# Editing a nanobody against a Clostridium DUF1659 protein

The target is a DUF1659 domain-containing protein from Clostridium: MAATLTDNKLVIRYKVGVNEAGRDIFKQQTLKNINPEVTDEKLVEISDLVAAVLDYSVAAVRKDQSFALSR

The starting binder is a nanobody: QVQLQESGGGLVQAGGSLRLSCAASGNSSAILRAGWYRQAPGKEREFVAAIFEYDITNYADSVKGRFTISRDNAKNTVYLQMNSLKPEDTAVYYCASDGKKYWGQGTQVTVSS

In silico complex, binder last:
Amino acid sequence: MAATLTDNKLVIRYKVGVNEAGRDIFKQQTLKNINPEVTDEKLVEISDLVAAVLDYSVAAVRKDQSFALSR
Amino acid sequence: QVQLQESGGGLVQAGGSLRLSCAASGNSSAILRAGWYRQAPGKEREFVAAIFEYDITNYADSVKGRFTISRDNAKNTVYLQMNSLKPEDTAVYYCASDGKKYWGQGTQVTVSS
């Protein structure tokens, strides 16, 4: 039984504004095919850099991984 | 100081392709964090694509699947491969490095219908 990483994604949630009802507006971006050797600390750093390029604030950062199981 | 020079722009018919180049000088790490922006007449400059450490890339929704950013560290150069071009892609394209700290002078891309 083996597990093979098939997806490694960086997901960044941004606060981009406030709507007419006064609630925060969020936008989410998924960066696919992330090298699995990148450390979590570096991924957070890169997320901050991506947000800075877009002039957004970071609300949350996560890493999504998927694995295929084989016999 | 870092200097950036774009090249590769021109006139192309819709559906065509162009590859833009951005040659950096003055610092070997200039393209560690680099990107492409564009400005159409009467519009604000907008983000197109960026590349970061570990070749992590980010694209504007309007160009995903059609444009590819890459870099050649040996040549200190960043590229933008533009496929399936549309008239809406017509703009002056700017290279930026180190976030948005350094900018090139721009190269014109014109896509005719």
């Amino acid at each position: 039984m083996a597990a093979t990483l098939t997806d490694n994604k960086l997901v960044i949630r941004y606060k981009v504004g406030v709507n007419e009802a006064g609630r925060d507006i969020f936008k989410q971006q998924t960066l696919k095919n992330i090298n699995p050797e990148v450390t979590d600390e570096k991924l957070v750093e890169i997320s901050d850099l991506v947000a800075a390029v877009l002039d957004y604030s970071v609300a949350a950062v996560r890493k999504d991984q998927s694995f295929a199981l084989s016999r | 100081q870092v200097q950036l020079q774009e090249s590769g722009g021109g006139l192309v018919q819709a559906g065509g392709s162009l590859r833009l180049s951005c040659a950096a000088s003055g610092n070997s790490s200039a393209i560690l964090r680099a990107g492409w922006y564009r400005q159409a007449p009467g519009k604000e400059r907008e983000f197109v694509a960026a590349i970061f450490e570990y070749d992590i890339t980010n694209y504007a929704d309007s160009v995903k699947g059609r444009f590819t950013i890459s870099r050649d560290n040996a040549k200190n150069t960043v590229y933008l491969q533009m496929n399936s071009l549309k008239p809406e892609d017509t703009a002056v394209y700017y290279c930026a490095s180190d976030g948005k700290k350094y900018w090139g002078q721009g190269t014109q891309v014109t896509v005719s219908s």

The site centres on the target's helical residues Ile46, Leu49, Val50, Ala52, Val53 and Leu54, all hydrophobic. Strand residues Gln29 and Leu31 and loop residues Ile34, Asn35 and Val38 extend it, while Lys42, Glu45 and Asp55 supply charge. The nanobody meets this surface mainly through CDR2, with help from CDR1, CDR3 and framework Phe47. Numbering is sequential along each chain and follows no antibody scheme.

Every verdict on binding comes from prediction, and the structures too are computed rather than measured. Each mutant is made from and compared with the running best, initially the starting design.

1. p.Arg33Asn + p.Ile56Tyr. Binder Arg33, in CDR1, forms a salt bridge with target Glu45, rests on Leu49 and lies near the like-charged Lys42. Binder Ile56, in CDR2, touches target Ile34 and Ile46. The mutant is strongly disfavored by the calculation. No reliable pose emerges, so contacts cannot explain the loss.

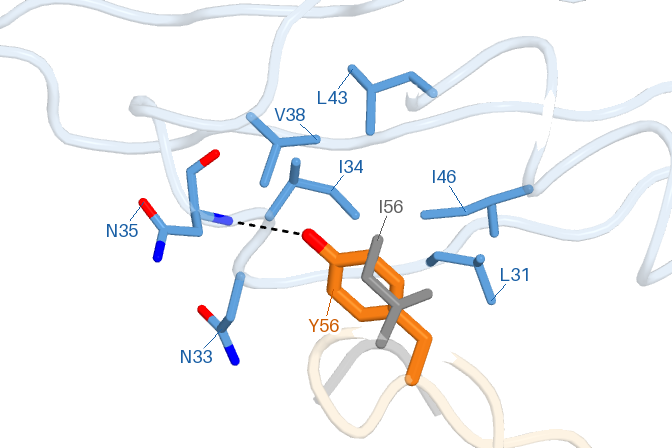
Binder p.Ile56Tyr near target Ile34 and Ile46, with the old side chain gray, the new one orange and target residues blue. In every panel, a dashed line is a polar contact in that particular model; a bond that most other predictions lack is treated as absent in the text.

2. p.Asn58Val. Binder Asn58, in CDR2, hydrogen-bonds to target Gln29 and leans on Leu31. The edit is predicted to strengthen binding and joins the running best. Val58 now meets target Val50 and Leu54, suggesting that a small nonpolar side chain suits this hydrophobic patch. Elsewhere, binder Glu53 gains a salt bridge to target Lys42, while binder Lys100 loses its hydrogen bond to the backbone of target Val53.

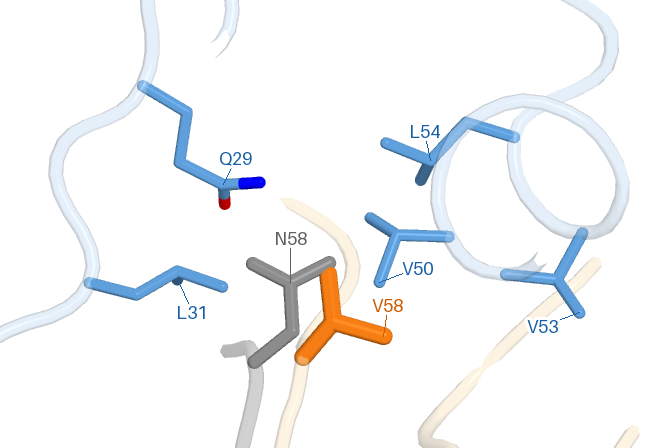
Binder p.Asn58Val beside target Gln29, Leu31, Val50 and Leu54.

3. p.Arg33Ala + p.Val58Trp. Binder Arg33 pairs with target Glu45, and binder Val58 sits against target Val50 and Leu54. This mutant underperforms in silico by a wide margin. The alanine only grazes target Leu49, while the tryptophan adds target Ile12, Tyr14, Gln29 and Leu31 to valine's contacts. The large ring may fit poorly despite touching more, though neither edit is isolated.

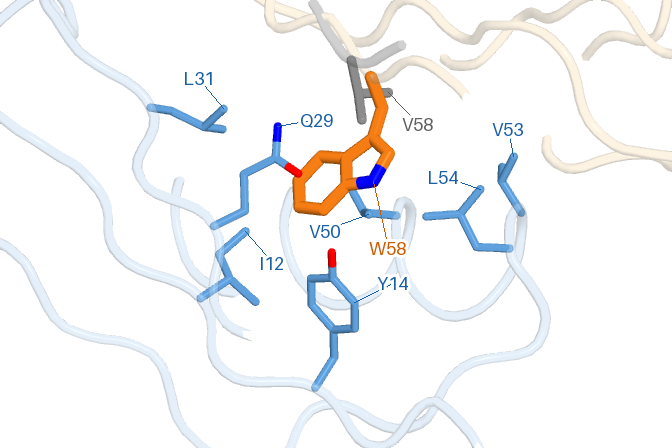
Binder p.Val58Trp among target Ile12, Tyr14, Gln29 and Leu31.

4. p.Ile56Pro + p.Thr57Gly. In CDR2, binder Ile56 contacts target Ile34 and Ile46, and binder Thr57 brushes target Leu31. The mutant is expected to be a much weaker binder. Its placement is uncertain, but a rigid proline beside a flexible glycine could distort the loop.

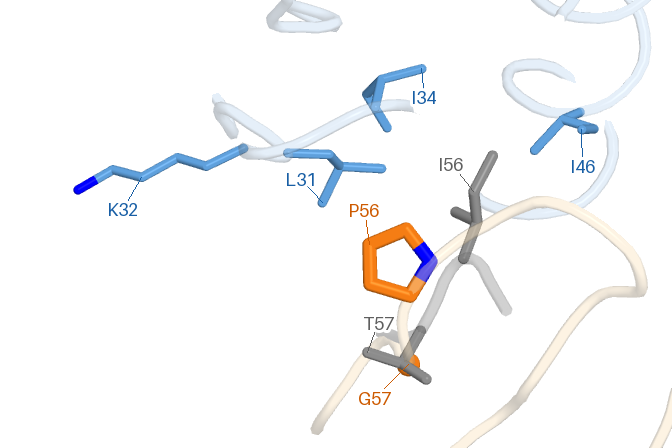
Binder p.Ile56Pro + p.Thr57Gly, overlaid on the earlier pose, with target Leu31, Ile34 and Ile46.

5. p.Phe52Trp + p.Tyr54Phe. Both sit in CDR2, where binder Phe52 covers target Leu49, Val50 and Val53, and binder Tyr54 lies against target Asn35 and Val38. The pair is predicted to weaken binding greatly, and yields no dependable complex. The larger ring at 52, the missing hydroxyl at 54, or both could be responsible.

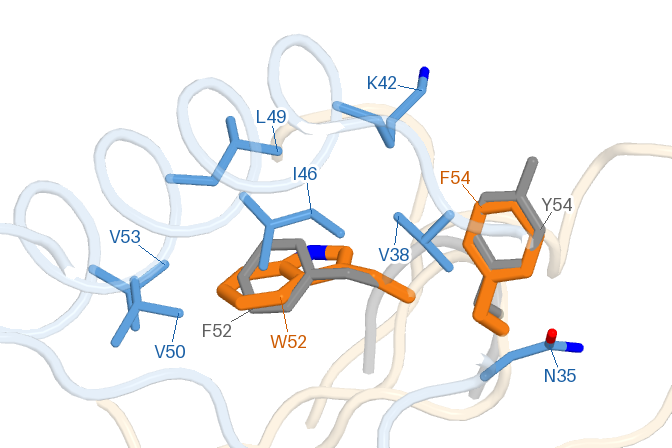
Binder p.Phe52Trp + p.Tyr54Phe with target Asn35, Val38, Leu49, Val50 and Val53.

6. p.Phe52Asp + p.Lys100Leu. Binder Phe52 rests on target Leu49, Val50 and Val53, while Lys100, in CDR3, just reaches target Ala52. The calculation heavily disfavors this mutant and settles on no trustworthy pose. One plausible cost is stripping water from a carboxylate to press it against nonpolar side chains.

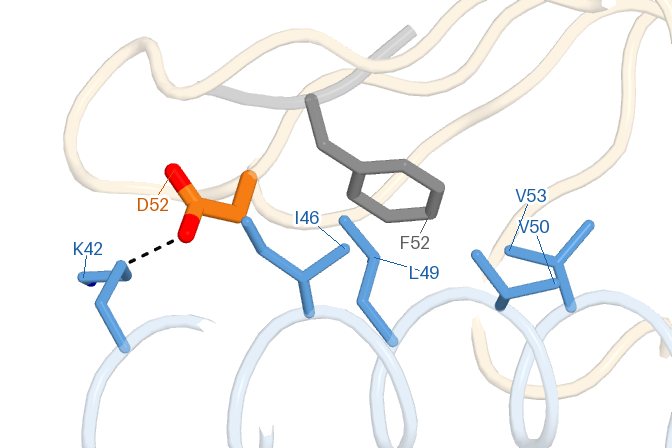
Binder p.Phe52Asp facing target Ile46, Leu49, Val50 and Val53.

7. p.Arg33Leu + p.Tyr54Leu. Binder Arg33 engages target Glu45 and Leu49, and binder Tyr54 meets target Asn35 and Val38. The mutant underperforms in silico. The leucine at 33 skims target Leu49 and Val53, and the one at 54 contacts target Val38 and Ile46. Gains elsewhere, including a salt bridge from binder Lys100 to target Asp55, apparently do not compensate for what the edits remove.

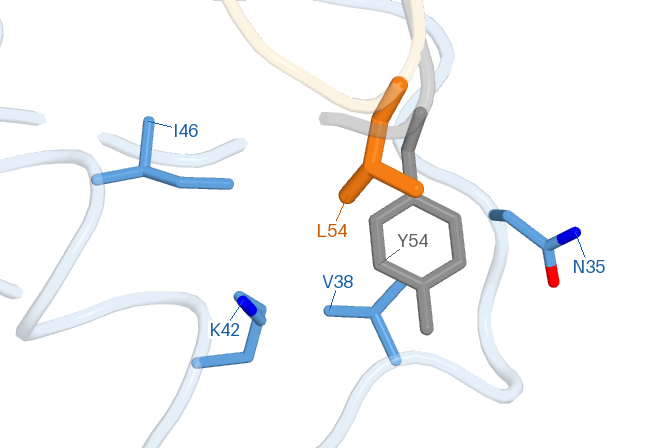
Binder p.Tyr54Leu near target Asn35, Val38 and Ile46.

8. p.Tyr54Asp. The binder's tyrosine lies along target Asn35 and Val38. This single edit is predicted to weaken binding sharply. Aspartate keeps only the Val38 contact. A short, charged side chain is probably a poor substitute for a broad ring over this partly nonpolar loop.

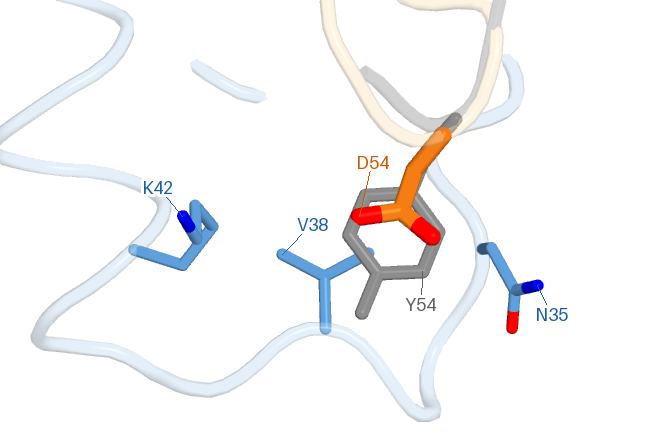
Binder p.Tyr54Asp beside target Asn35, Val38 and Lys42.

9. p.Phe52Met + p.Tyr54Val. Binder Phe52 touches target Leu49, Val50 and Val53, and binder Tyr54 touches target Asn35 and Val38. A far weaker binder is expected. Without a credible pose the cause is unclear, but hydrophobicity alone may not replace the shape of these rings.

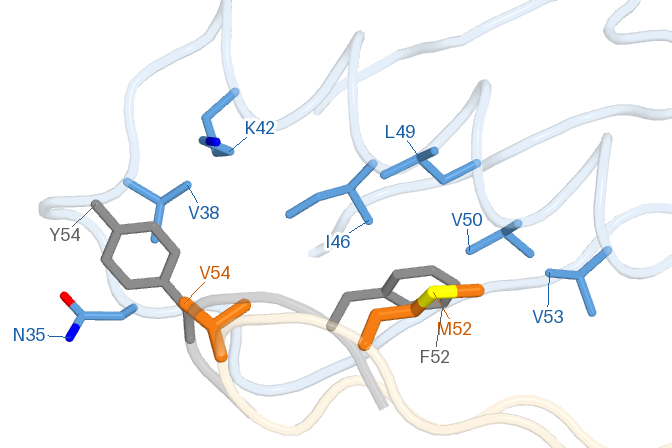
Binder p.Phe52Met + p.Tyr54Val with target Val38, Leu49, Val50 and Val53.

10. p.Phe52Arg + p.Ile56Leu. Binder Phe52 lies on target Leu49, Val50 and Val53, and binder Ile56 on target Ile34 and Ile46. The mutant is strongly disfavored by the calculation and cannot be placed reliably. Arginine's charge probably suits this nonpolar surface poorly, although leucine's different branching may also matter.

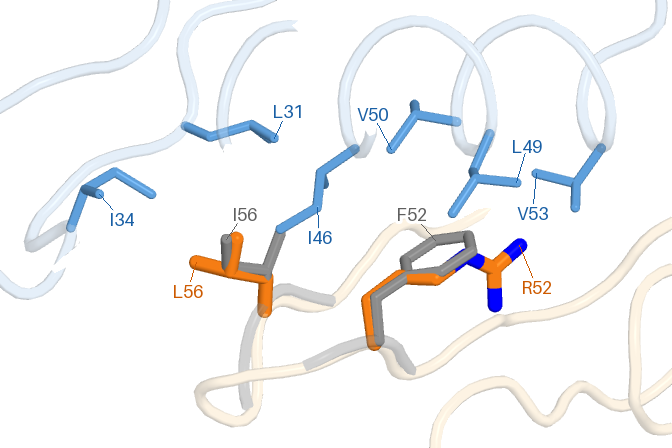
Binder p.Phe52Arg + p.Ile56Leu, overlaid on the earlier pose, with target Ile34, Ile46 and Leu49.

11. p.Ala50Lys + p.Phe52Leu. Binder Ala50, in CDR2, lightly contacts target Val53, which binder Phe52 covers along with target Leu49 and Val50. In silico, the mutant underperforms severely. Its pose is unresolved, but lysine could crowd the helix while leucine covers less of it.

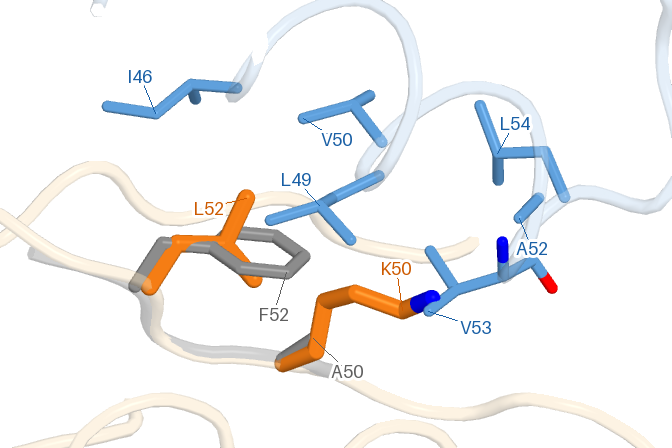
Binder p.Ala50Lys + p.Phe52Leu, overlaid on the earlier pose, with target Leu49, Val50 and Val53.

12. p.Ile31Thr + p.Gly99Val. Neither binder Ile31, in CDR1, nor Gly99, in CDR3, has a persistent target contact. The mutant outperforms in silico, and both edits are carried forward. Thr31 still makes no lasting contact, while Val99 brushes target Leu49, Ala52 and Val53. Binder Val58 gains target Leu31, and binder Lys100 meets target Val53 and hydrogen-bonds to the Ala52 backbone. Valine may steady CDR3 against the helix, though threonine could contribute indirectly.

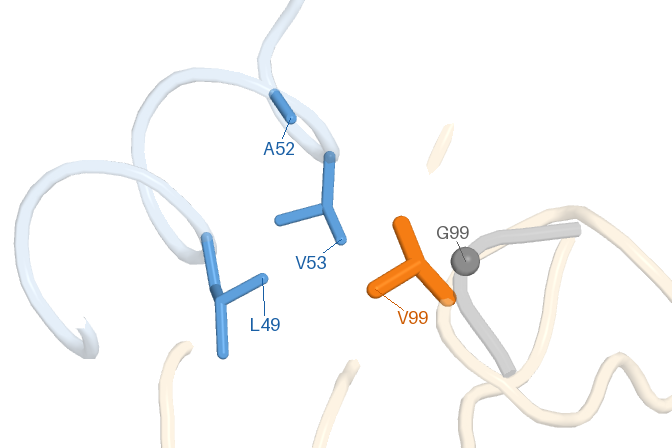
Binder p.Gly99Val near target Leu49, Ala52 and Val53.

13. p.Arg33Asp + p.Glu53Asp. Binder Arg33 pairs with target Glu45 but sits near target Lys42. Binder Glu53, in CDR2, does the reverse, so each faces a like charge. The calculation favors this mutant, which becomes the running best. Asp33 makes no stable contact, and Asp53 keeps the Lys42 bridge without approaching Glu45. Binder Val99 settles onto target Ala52 and Val53, and binder Lys100 moves its hydrogen bond to the target's Val53 backbone. Relieving both repulsions may outweigh the lost Glu45 bridge, but the edits cannot be credited separately.

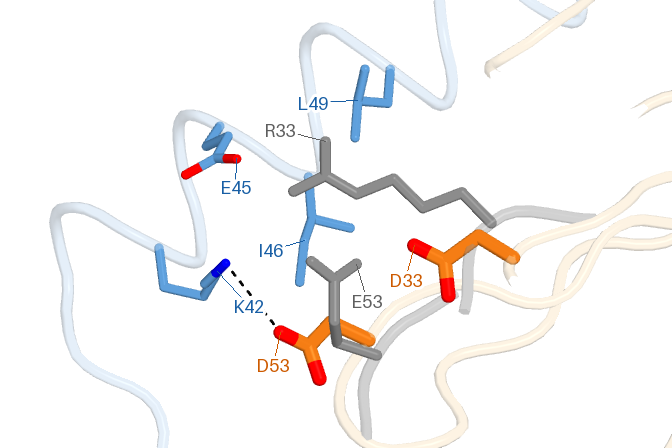
Binder p.Arg33Asp + p.Glu53Asp with target Lys42, Glu45 and Leu49.

14. p.Phe52Met + p.Val58Trp. Binder Phe52 now spans target Ile46, Leu49, Val50 and Val53, and binder Val58 touches target Leu31 and Val50. These edits are predicted to weaken binding substantially. Methionine retains only Ile46 and Val50, while tryptophan adds target Gln29, Val53 and Leu54. Extra bulk at 58 seemingly cannot make up for thinner coverage of the helix, and may itself be costly.

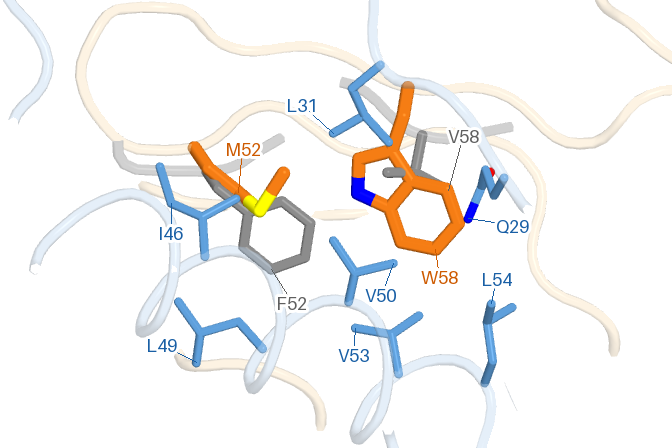
Binder p.Phe52Met + p.Val58Trp among target Leu31, Ile46, Val50 and Leu54.

15. p.Asp53Arg. Binder Asp53 forms a salt bridge with target Lys42. The mutant is expected to be a far weaker binder. Arginine lies against target Ile46 and Leu49, but the bridge is gone. This isolated edit suggests that a complementary charge near Lys42 is worth more than the added packing.

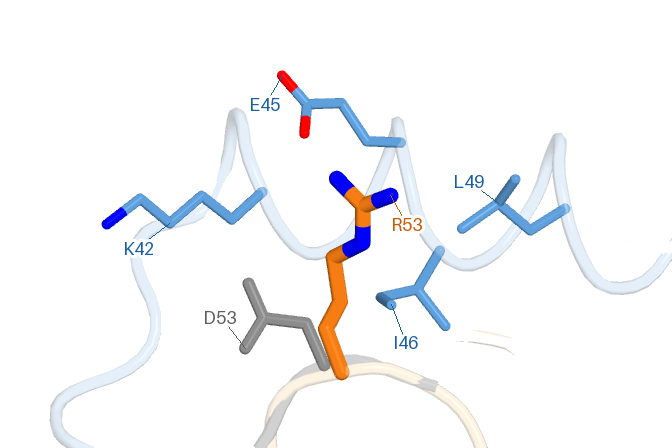
Binder p.Asp53Arg near target Lys42, Ile46 and Leu49.

16. p.Lys100Trp. Binder Lys100 rests on target Val53, hydrogen-bonds to its backbone and forms a salt bridge with target Asp55. The edit is heavily disfavored by the calculation. Tryptophan still touches Val53 but loses both polar interactions, and binder Val58 and Val99 also lose packing. Lysine's flexible stem and charged tip probably anchor this end of the interface.

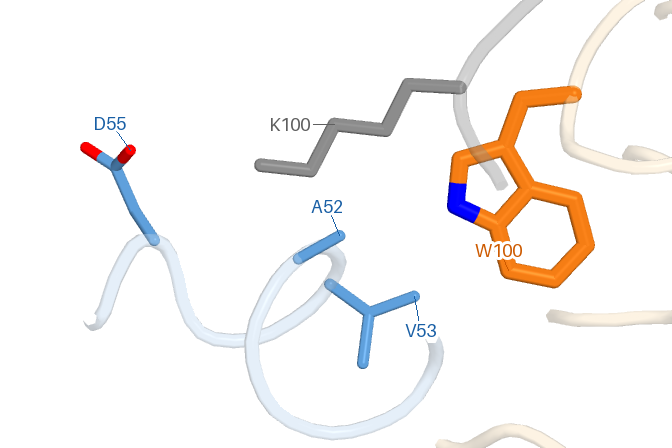
Binder p.Lys100Trp beside target Ala52, Val53 and Asp55.

17. p.Phe52Leu + p.Tyr59Trp. Binder Phe52 covers target Ile46, Leu49, Val50 and Val53, while Tyr59, in CDR2, grazes target Gln29. This mutant greatly underperforms in silico. Leucine keeps only Val50, tryptophan remains marginal, and binder Lys100 loses its hydrogen bond. Reduced coverage at 52 is the likelier cause, though it is not isolated.

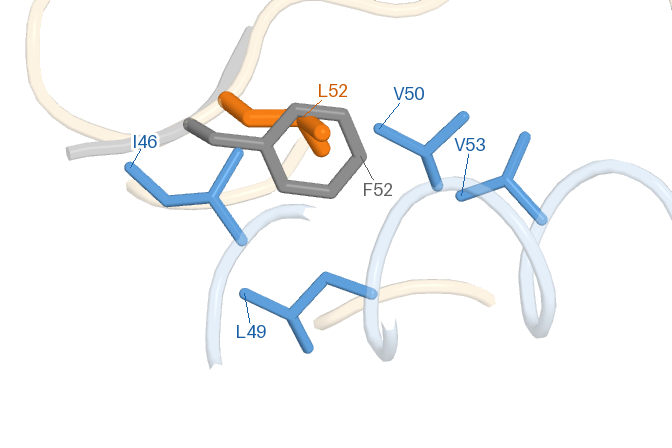
Binder p.Phe52Leu facing target Ile46, Leu49, Val50 and Val53.

18. p.Tyr54His. Binder Tyr54 now lies against target Val38 and Lys42. Predicted binding is essentially unchanged, and the running best keeps tyrosine. Histidine preserves both contacts, and binder Leu32 picks up target Leu49. A smaller polar ring appears able to do the same job.

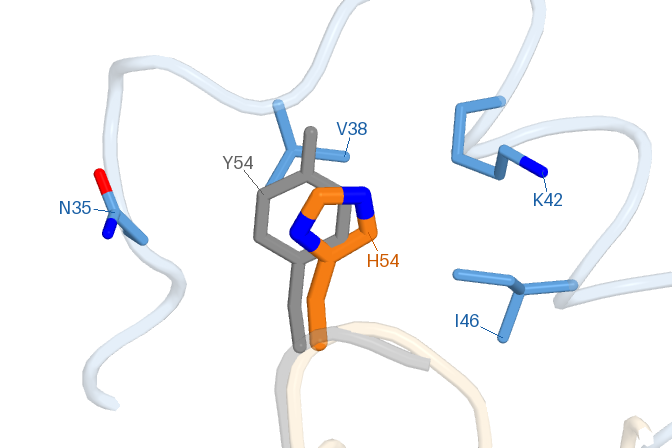
Binder p.Tyr54His near target Val38 and Lys42.

The overall best carries p.Ile31Thr + p.Arg33Asp + p.Glu53Asp + p.Asn58Val + p.Gly99Val. It has a confidently modelled interface and is expected to be a much stronger binder than the start.

Its sequence is: QVQLQESGGGLVQAGGSLRLSCAASGNSSATLDAGWYRQAPGKEREFVAAIFDYDITVYADSVKGRFTISRDNAKNTVYLQMNSLKPEDTAVYYCASDVKKYWGQGTQVTVSS

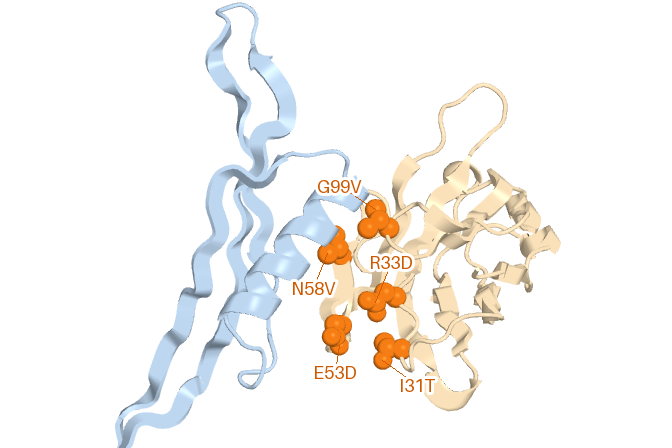
The final complex, with the target pale blue, the binder pale orange and side chains that differ from the start as orange spheres.

Against this target, the predictions favor a closely fitted hydrophobic centre. Binder Phe52 spans target Ile46, Leu49, Val50 and Val53, supported by binder Phe47 and Ile56 and a compact valine at 58. Valine at 99 extends that surface, though its benefit is seen only together with Thr31. Around the centre, the predictions favor a polar ring at binder position 54, an acid at 53 facing target Lys42, and lysine at 100 reaching target Asp55 and the Val53 backbone. Binder Arg33 is dispensable when positions 33 and 53 both become aspartate.

The clearest things to avoid in the binder, each tested alone, are arginine at 53, aspartate at 54 and tryptophan at 100. Every mutant that replaces Phe52 or Ile56, or puts tryptophan at 58, is also strongly disfavored by the calculation, although each carries a second edit that may share the blame.